The target is a TfoX C-terminal domain-containing protein from Pseudomonadota.

Target sequence: MAALSSLMGLGQKSQAMLAEIGIVDTERFLASDPFELYRAMAEAGVPVSLNLLYAMIGAQEQCHWQQVKRERRLDILMRLEDMGIAVK

Starting minibinder: MFDALLRIINATLADPEFQSGAMPIDIVDALIEQLRQAIKTGPLTDDERARLFARLDELNRRHQRIKNQ

The two are predicted to dock like this:
């Protein structure tokens, strides 16, 4: 079981937030839908941000989170709208 | 699709980070282009497309003002 710290783009804050919902290893994280992880964190009272979501997607796709933010922002916001999650 | 796109454009216009110019220029540039492509290619009526493009033009005009400050 590899620790989350082995993934590029997931800083200490992101790892702590994932740990709050029980995600502490790479295999579990990579098998998860980052939008559902985001929702679970928000429901648990974790102070989520769009940058966290970009970082999770980037870690799963081996893409820098700032590139995800720049290139996929609308798609991500549309998905959050479809899920009924507030867009900030 | 129309409602979601309109809400995203309006939320961006209302966002204090955008209004103050703190939102990075390249992020807003990319968002406007993504919106343009989604409106052009999405499953929208001609009237919905025209209304969204008009609102996007407002966002772009304000963005250009901010870039030139």
């Amino acid at each position: 079981m590899a620790a989350l710290s082995s993934l590029m783009g997931l800083g200490q804050k992101s790892q702590a937030m994932l740990a709050e919902i029980g995600i502490v290893d790479t295999e579990r994280f990579l098998a998860s839908d980052p939008f559902e992880l985001y929702r679970a964190m928000a429901e648990a009272g974790v102070p989520v941000s769009l940058n966290l979501l970009y970082a999770m997607i980037g870690a799963q796709e081996q893409c820098h989170w700032q590139q995800v933010k720049r290139e996929r922002r609308l798609d991500i916001l549309m998905r959050l709208e479809d899920m009924g999650i507030a867009v900030k | 699709m129309f409602d979601a796109l309109l809400r995203i454009i309006n939320a961006t216009l209302a966002d204090p980070e955008f209004q103050s110019g703190a939102m990075p220029i390249d992020i807003v540039d990319a968002l406007i282009e993504q919106l343009r492509q989604a409106i052009k290619t999405g499953p929208l009526t001609d009237d919905e497309r025209a209304r969204l493009f008009a609102r996007l033009d407002e966002l772009n005009r304000r963005h250009q003002r901010i870039k030139n400050q």

All structures and binding outcomes here are computed predictions, and none was measured in an experiment.

The first candidate, M23→E, is expected to enhance affinity. Methionine in this binder loop only grazes the target's R73, whereas glutamate forms salt bridges with both K69 and R73. A negative charge beside these basic side chains probably outweighs the accompanying loss of contact between binder L31 and target L74. This candidate becomes the working design.

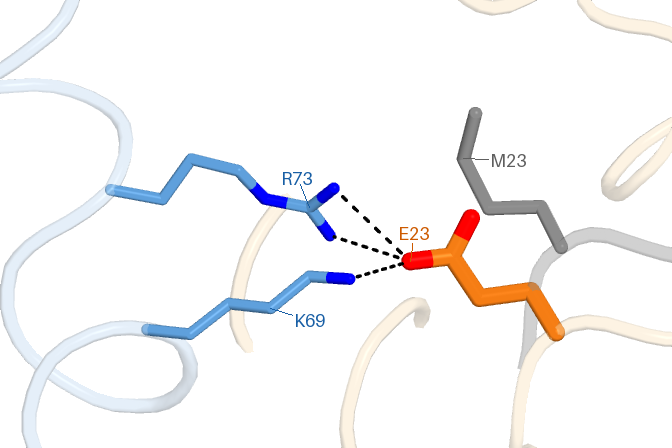
M23→E beside target K69 and R73, with the old side chain in gray, the new one in orange and target residues in blue. Throughout, dashed lines are the polar contacts of just the one model drawn; the discussion ignores those that don't recur across predictions.

With L31→D, in the binder's third helix, predicted affinity falls sharply. Leucine rests against target R73, and the aspartate variant has no reliably modelled binding position. Although an acid might seem a natural partner for arginine, this site probably needs nonpolar bulk against the arginine's hydrocarbon stem.

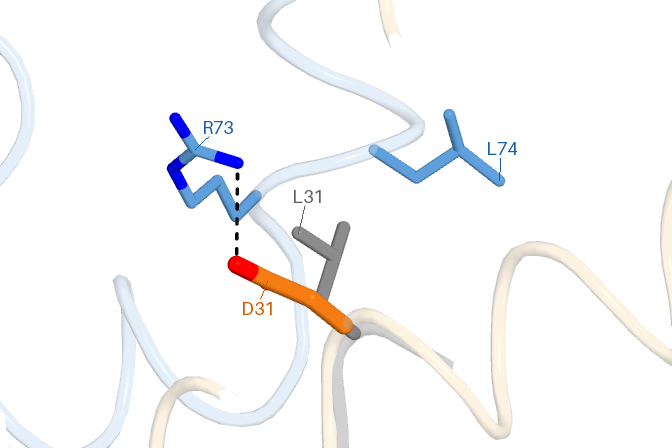
L31→D with target R73 and L74.

The pair I8→M + E23→W is much less likely to bind, by the model. In the working design, I8 in the first helix nestles among target L74, L77 and M78, while E23 pairs with target K69 and R73. The mutations disturb both a hydrophobic fit and a charge match, but without a dependable structure their effects cannot be separated.

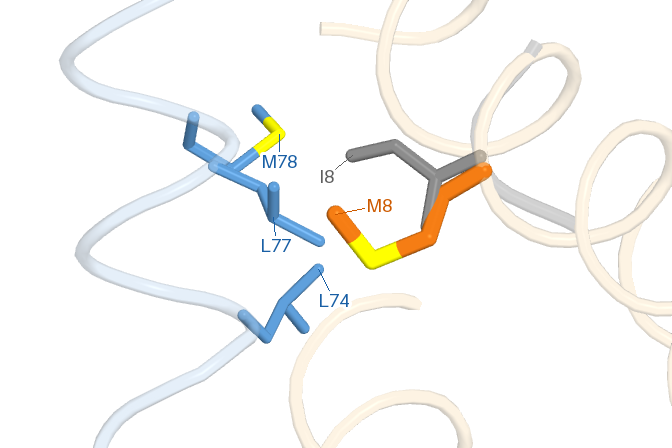
I8→M, overlaid on the working design's pose, with target L74, L77 and M78.

I27→Y + Q34→W ranks far worse. Both sit in the binder's third helix, where I27 lies against target K69 and R70, and Q34 touches target L74 and hydrogen bonds to the backbone of R70, R73 and L74. The model cannot place this candidate with confidence. The large rings may crowd the target helix, though either mutation could be responsible.

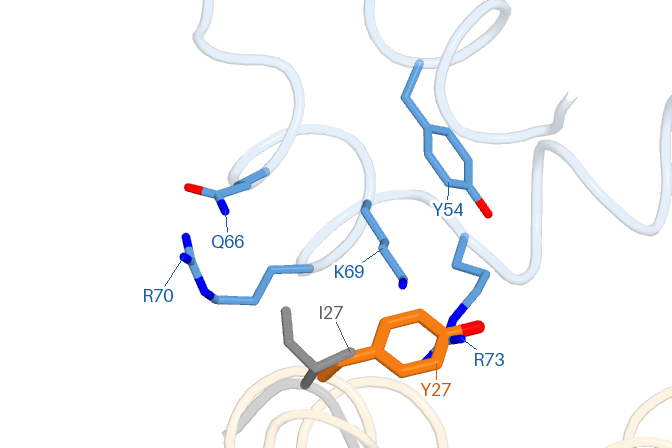
I27→Y, overlaid on the working design's pose, with target Y54, Q66, K69, R70 and R73.

Further along the third helix, L35→K is expected to reduce affinity greatly. Leucine makes a hydrophobic contact with target L74, and with lysine no trustworthy complex emerges. A likely cause is the cost of drawing a charged group out of water toward a nonpolar surface.

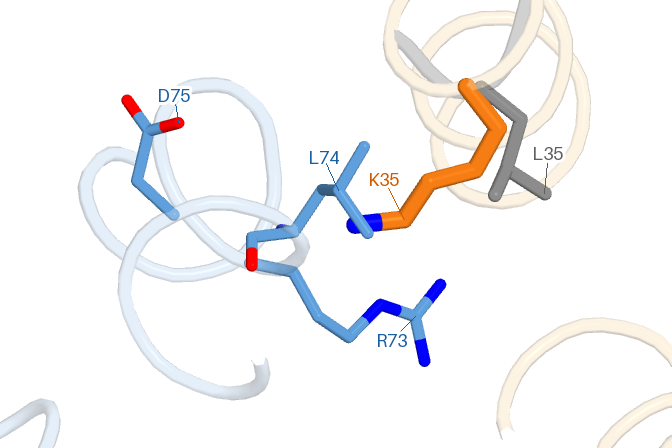
L35→K, overlaid on the working design's pose, with target R73, L74 and D75.

R7→M, in the binder's first helix, lowers predicted affinity. Arginine forms a salt bridge with target E81, which the uncharged methionine hardly reaches. Binder A4 also loses contact with E81, and binder I8 with target M78, suggesting that the charge pair helps seat the neighbouring side chains.

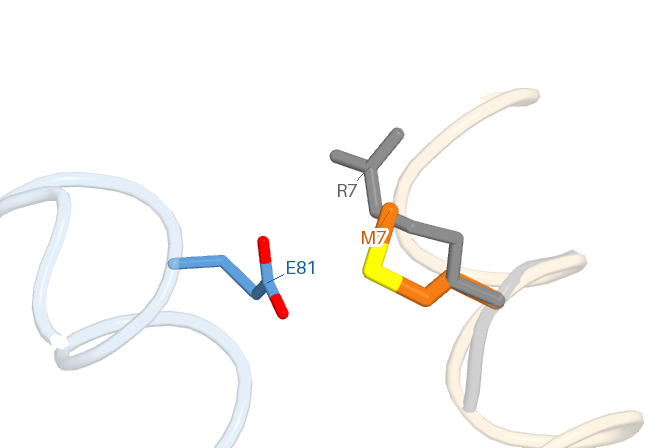
R7→M opposite target E81.

R7→K leaves predicted affinity about the same. Lysine preserves the salt bridge and also lies along target E81. Taken with the methionine result, this suggests that positive charge matters more here than arginine's particular shape. The working design keeps R7.

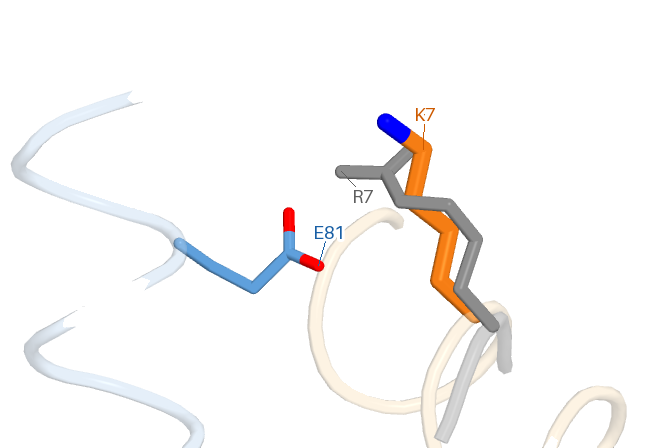
R7→K opposite target E81.

Back in the binder loop, E23→I ranks far worse. The salt bridges to target K69 and R73 disappear, and isoleucine finds no lasting contact of its own. Binder A30 also parts from target R70. New packing of binder R7 against target E81, and of binder L31 against target L74, apparently cannot make up for the missing charge.

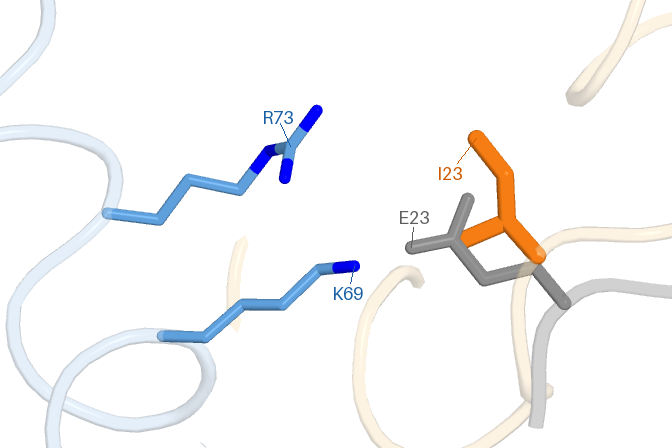
E23→I near target K69 and R73.

Predicted affinity falls steeply with L31→V. Valine still touches target R73, as leucine does, but binder L5 loses its contact with target L74. These modest changes only partly explain so large a drop. Valine is shorter and less suited to a helix, so it may leave a gap or unsettle the binder's third helix.

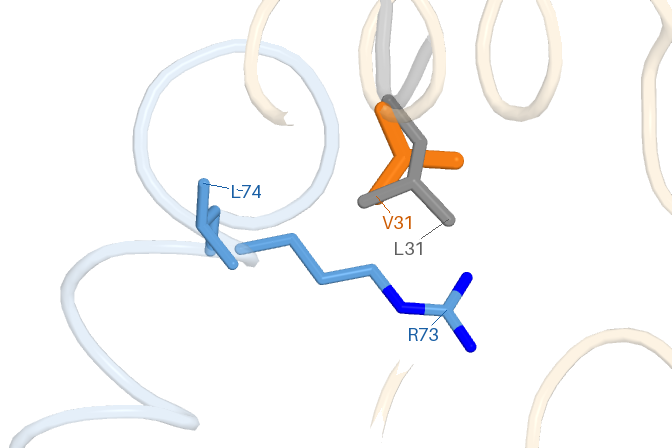
L31→V with target R73 and L74.

L31→F makes the binder more likely to bind, by the model. Phenylalanine keeps the contact with target R73 and extends to L74 and L77. Since aspartate and valine both fare poorly, the position seems to reward a large hydrophobic side chain that can reach these leucines. F31 joins E23 in the working design.

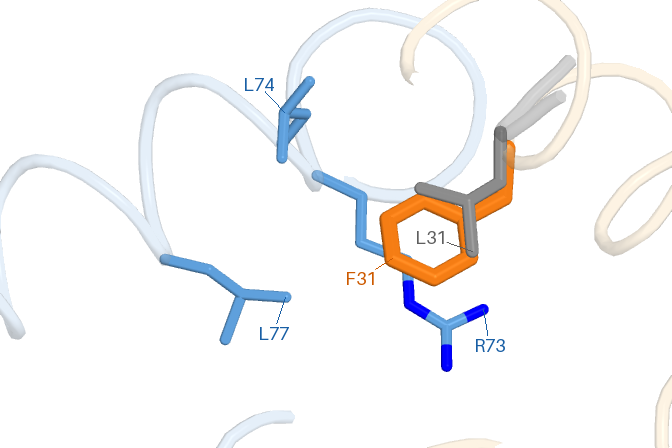
L31→F with target R73, L74 and L77.

L35→F ranks about level with the working design. The ring meets target L74 just as leucine does, and binder I8 picks up a contact with target E81, to no clear benefit. Position 35 appears to accept either hydrophobic side chain, in contrast to lysine. L35 stays.

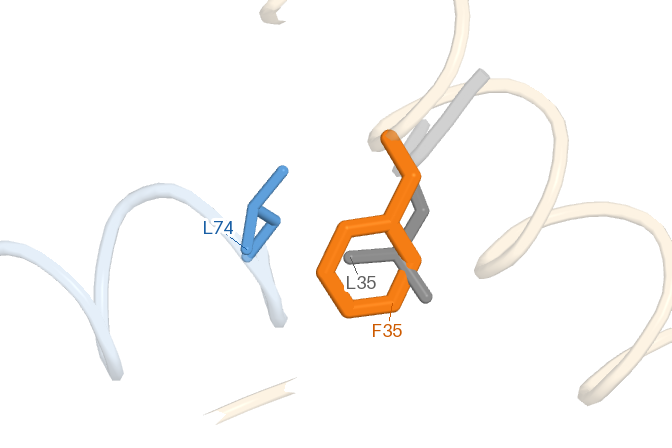
L35→F beside target L74.

Q34→Y is expected to leave affinity essentially unchanged. Tyrosine gives up glutamine's hydrogen bonds to the target backbone and leans on target E71 and L74, while binder L5 loses touch with L74. The ring's packing may compensate for those bonds, and the position evidently has room for at least this aromatic residue. Q34 is retained.

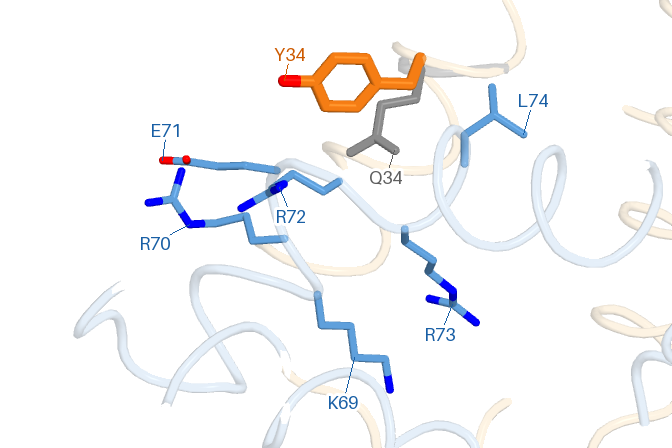
Q34→Y alongside target K69 through L74.

On its own, E23→W causes a large fall in predicted affinity. Tryptophan lies against target R73 but cannot replace the salt bridges to K69 and R73. Binder I27 also loses contact with K69, although binder I8 gains one with target E81. As with isoleucine, bulk seems a poor substitute for charge, and this mutation could be enough to explain the earlier I8→M + E23→W result.

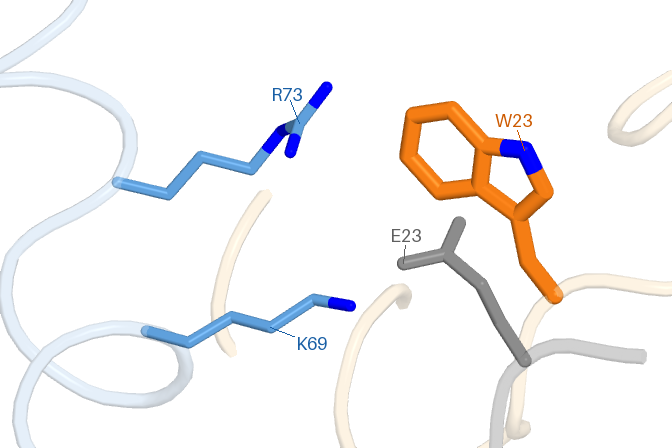
E23→W near target K69 and R73.

With E23→D + I27→Q, predicted affinity rises. The shorter aspartate maintains the salt bridges to target K69 and R73. Glutamine keeps isoleucine's contacts with target K69 and R70, and its amide adds hydrogen bonds to the backbone of Q66 and R70. Binder Q34 also gains a hydrogen bond to the backbone of target E71. The new bonds are a plausible source of the gain, but neither mutation is tested alone. Both enter the working design.

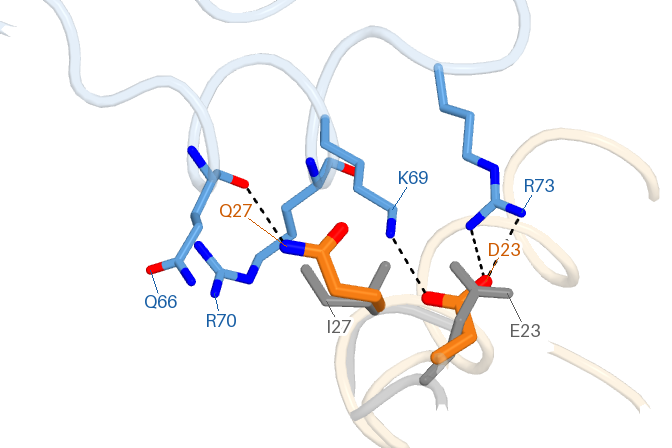
E23→D + I27→Q with target Q66, K69, R70 and R73.

The model finds Q27→L + L35→F far less likely to bind. Leucine still contacts target K69 and R70, and its backbone hydrogen bonds to R73, but glutamine's bonds to the target backbone are gone, as is the bond from binder Q34 to target E71. Binder F35 keeps the contact with target L74. Because L35→F makes little difference in an earlier working design, Q27→L is the likelier cause, though it is not isolated here.

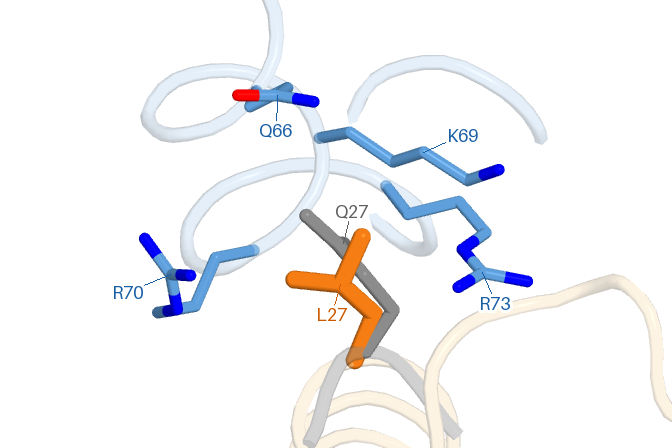
Q27→L with target Q66, K69, R70 and R73.

A4→W, in the binder's first helix, is expected to reduce affinity. Alanine fits against target M78 and E81, whereas tryptophan contacts E81 and D82. The ring may be too large for the space by M78, so that it trades a hydrophobic partner for a less suitable acidic one.

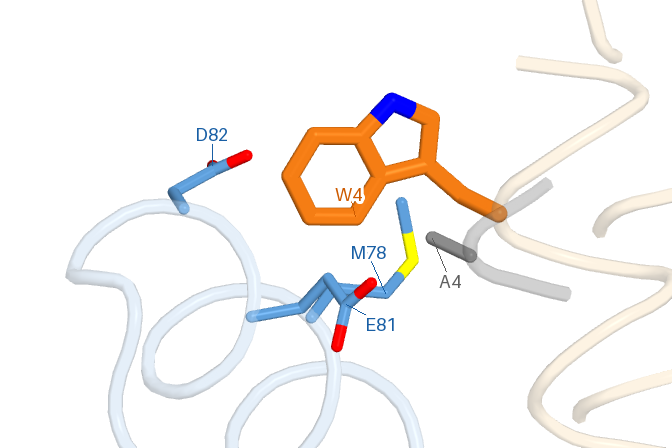
A4→W with target M78, E81 and D82.

At the binder's N-terminus, M1→S has no appreciable effect on predicted affinity. Methionine rests on target M78, which serine scarcely brushes. A contact made by a potentially mobile chain end probably contributes little. The working design keeps M1.

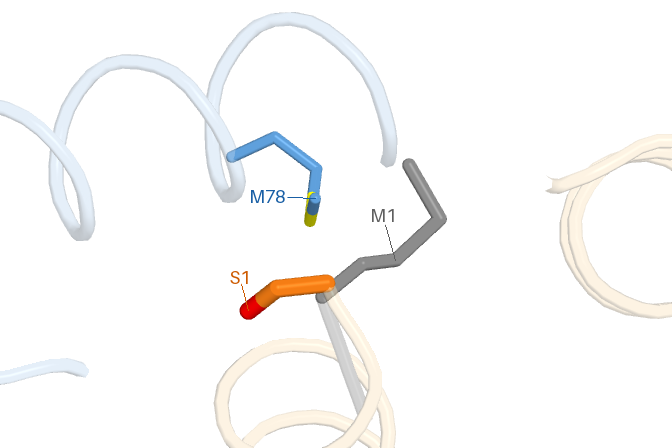
M1→S beside target M78.

T45→S ranks about the same as the working design. Neither threonine nor serine in this binder loop makes persistent contact with the target, consistent with a conservative change outside the interface. The mutation is not carried forward.

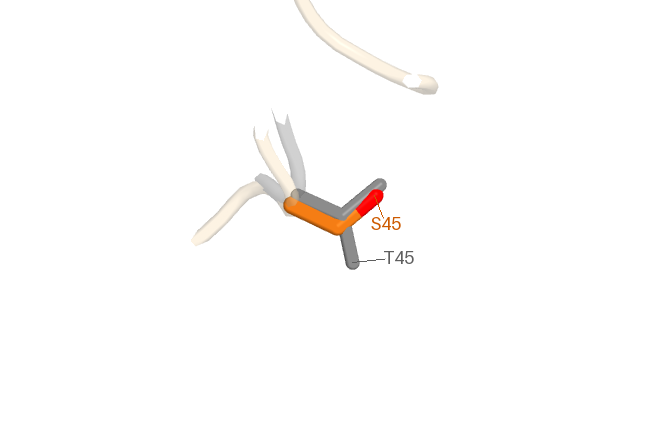
T45→S, with no target residue close enough to be drawn.

The best design overall carries M23→D + I27→Q + L31→F. It ranks far better than the starting design, and its interface is predicted with confidence.

Final sequence: MFDALLRIINATLADPEFQSGADPIDQVDAFIEQLRQAIKTGPLTDDERARLFARLDELNRRHQRIKNQ

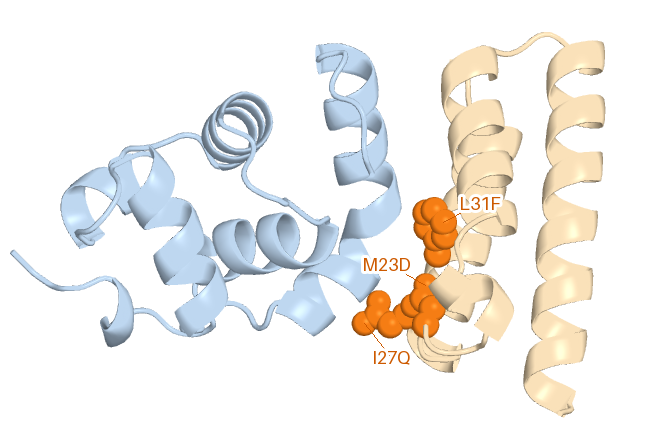
The final complex, with the target in pale blue, the binder in pale orange and the mutated binder side chains D23, Q27 and F31 as orange spheres.

The predictions favor a binder that matches a helical target surface running from a basic end, through a hydrophobic middle, to an acidic end. At the basic end, binder position 23 calls for aspartate or glutamate to pair with target K69 and R73. The final model also shows a salt bridge from binder D26 to target R70, which no candidate tests. Glutamine is favored at binder position 27, where it bonds to the target backbone, although that evidence comes from paired mutations.

In the middle, target L74, L77 and M78 are covered by binder L5, I8, F31 and L35. Phenylalanine is the best residue tried at 31, while leucine or phenylalanine serves at 35, and glutamine or tyrosine at neighbouring 34. At the acidic end, target E81 is best met by arginine or lysine at binder position 7, with a small residue such as alanine nearby at 4. Binder positions 1 and 45 both tolerate serine.

In the binder, the predictions argue against hydrophobic residues in place of the charges at 7 and 23, a short or acidic side chain at 31, lysine at 35 and tryptophan at 4. They also disfavor tyrosine at 27 combined with tryptophan at 34, and probably leucine at 27.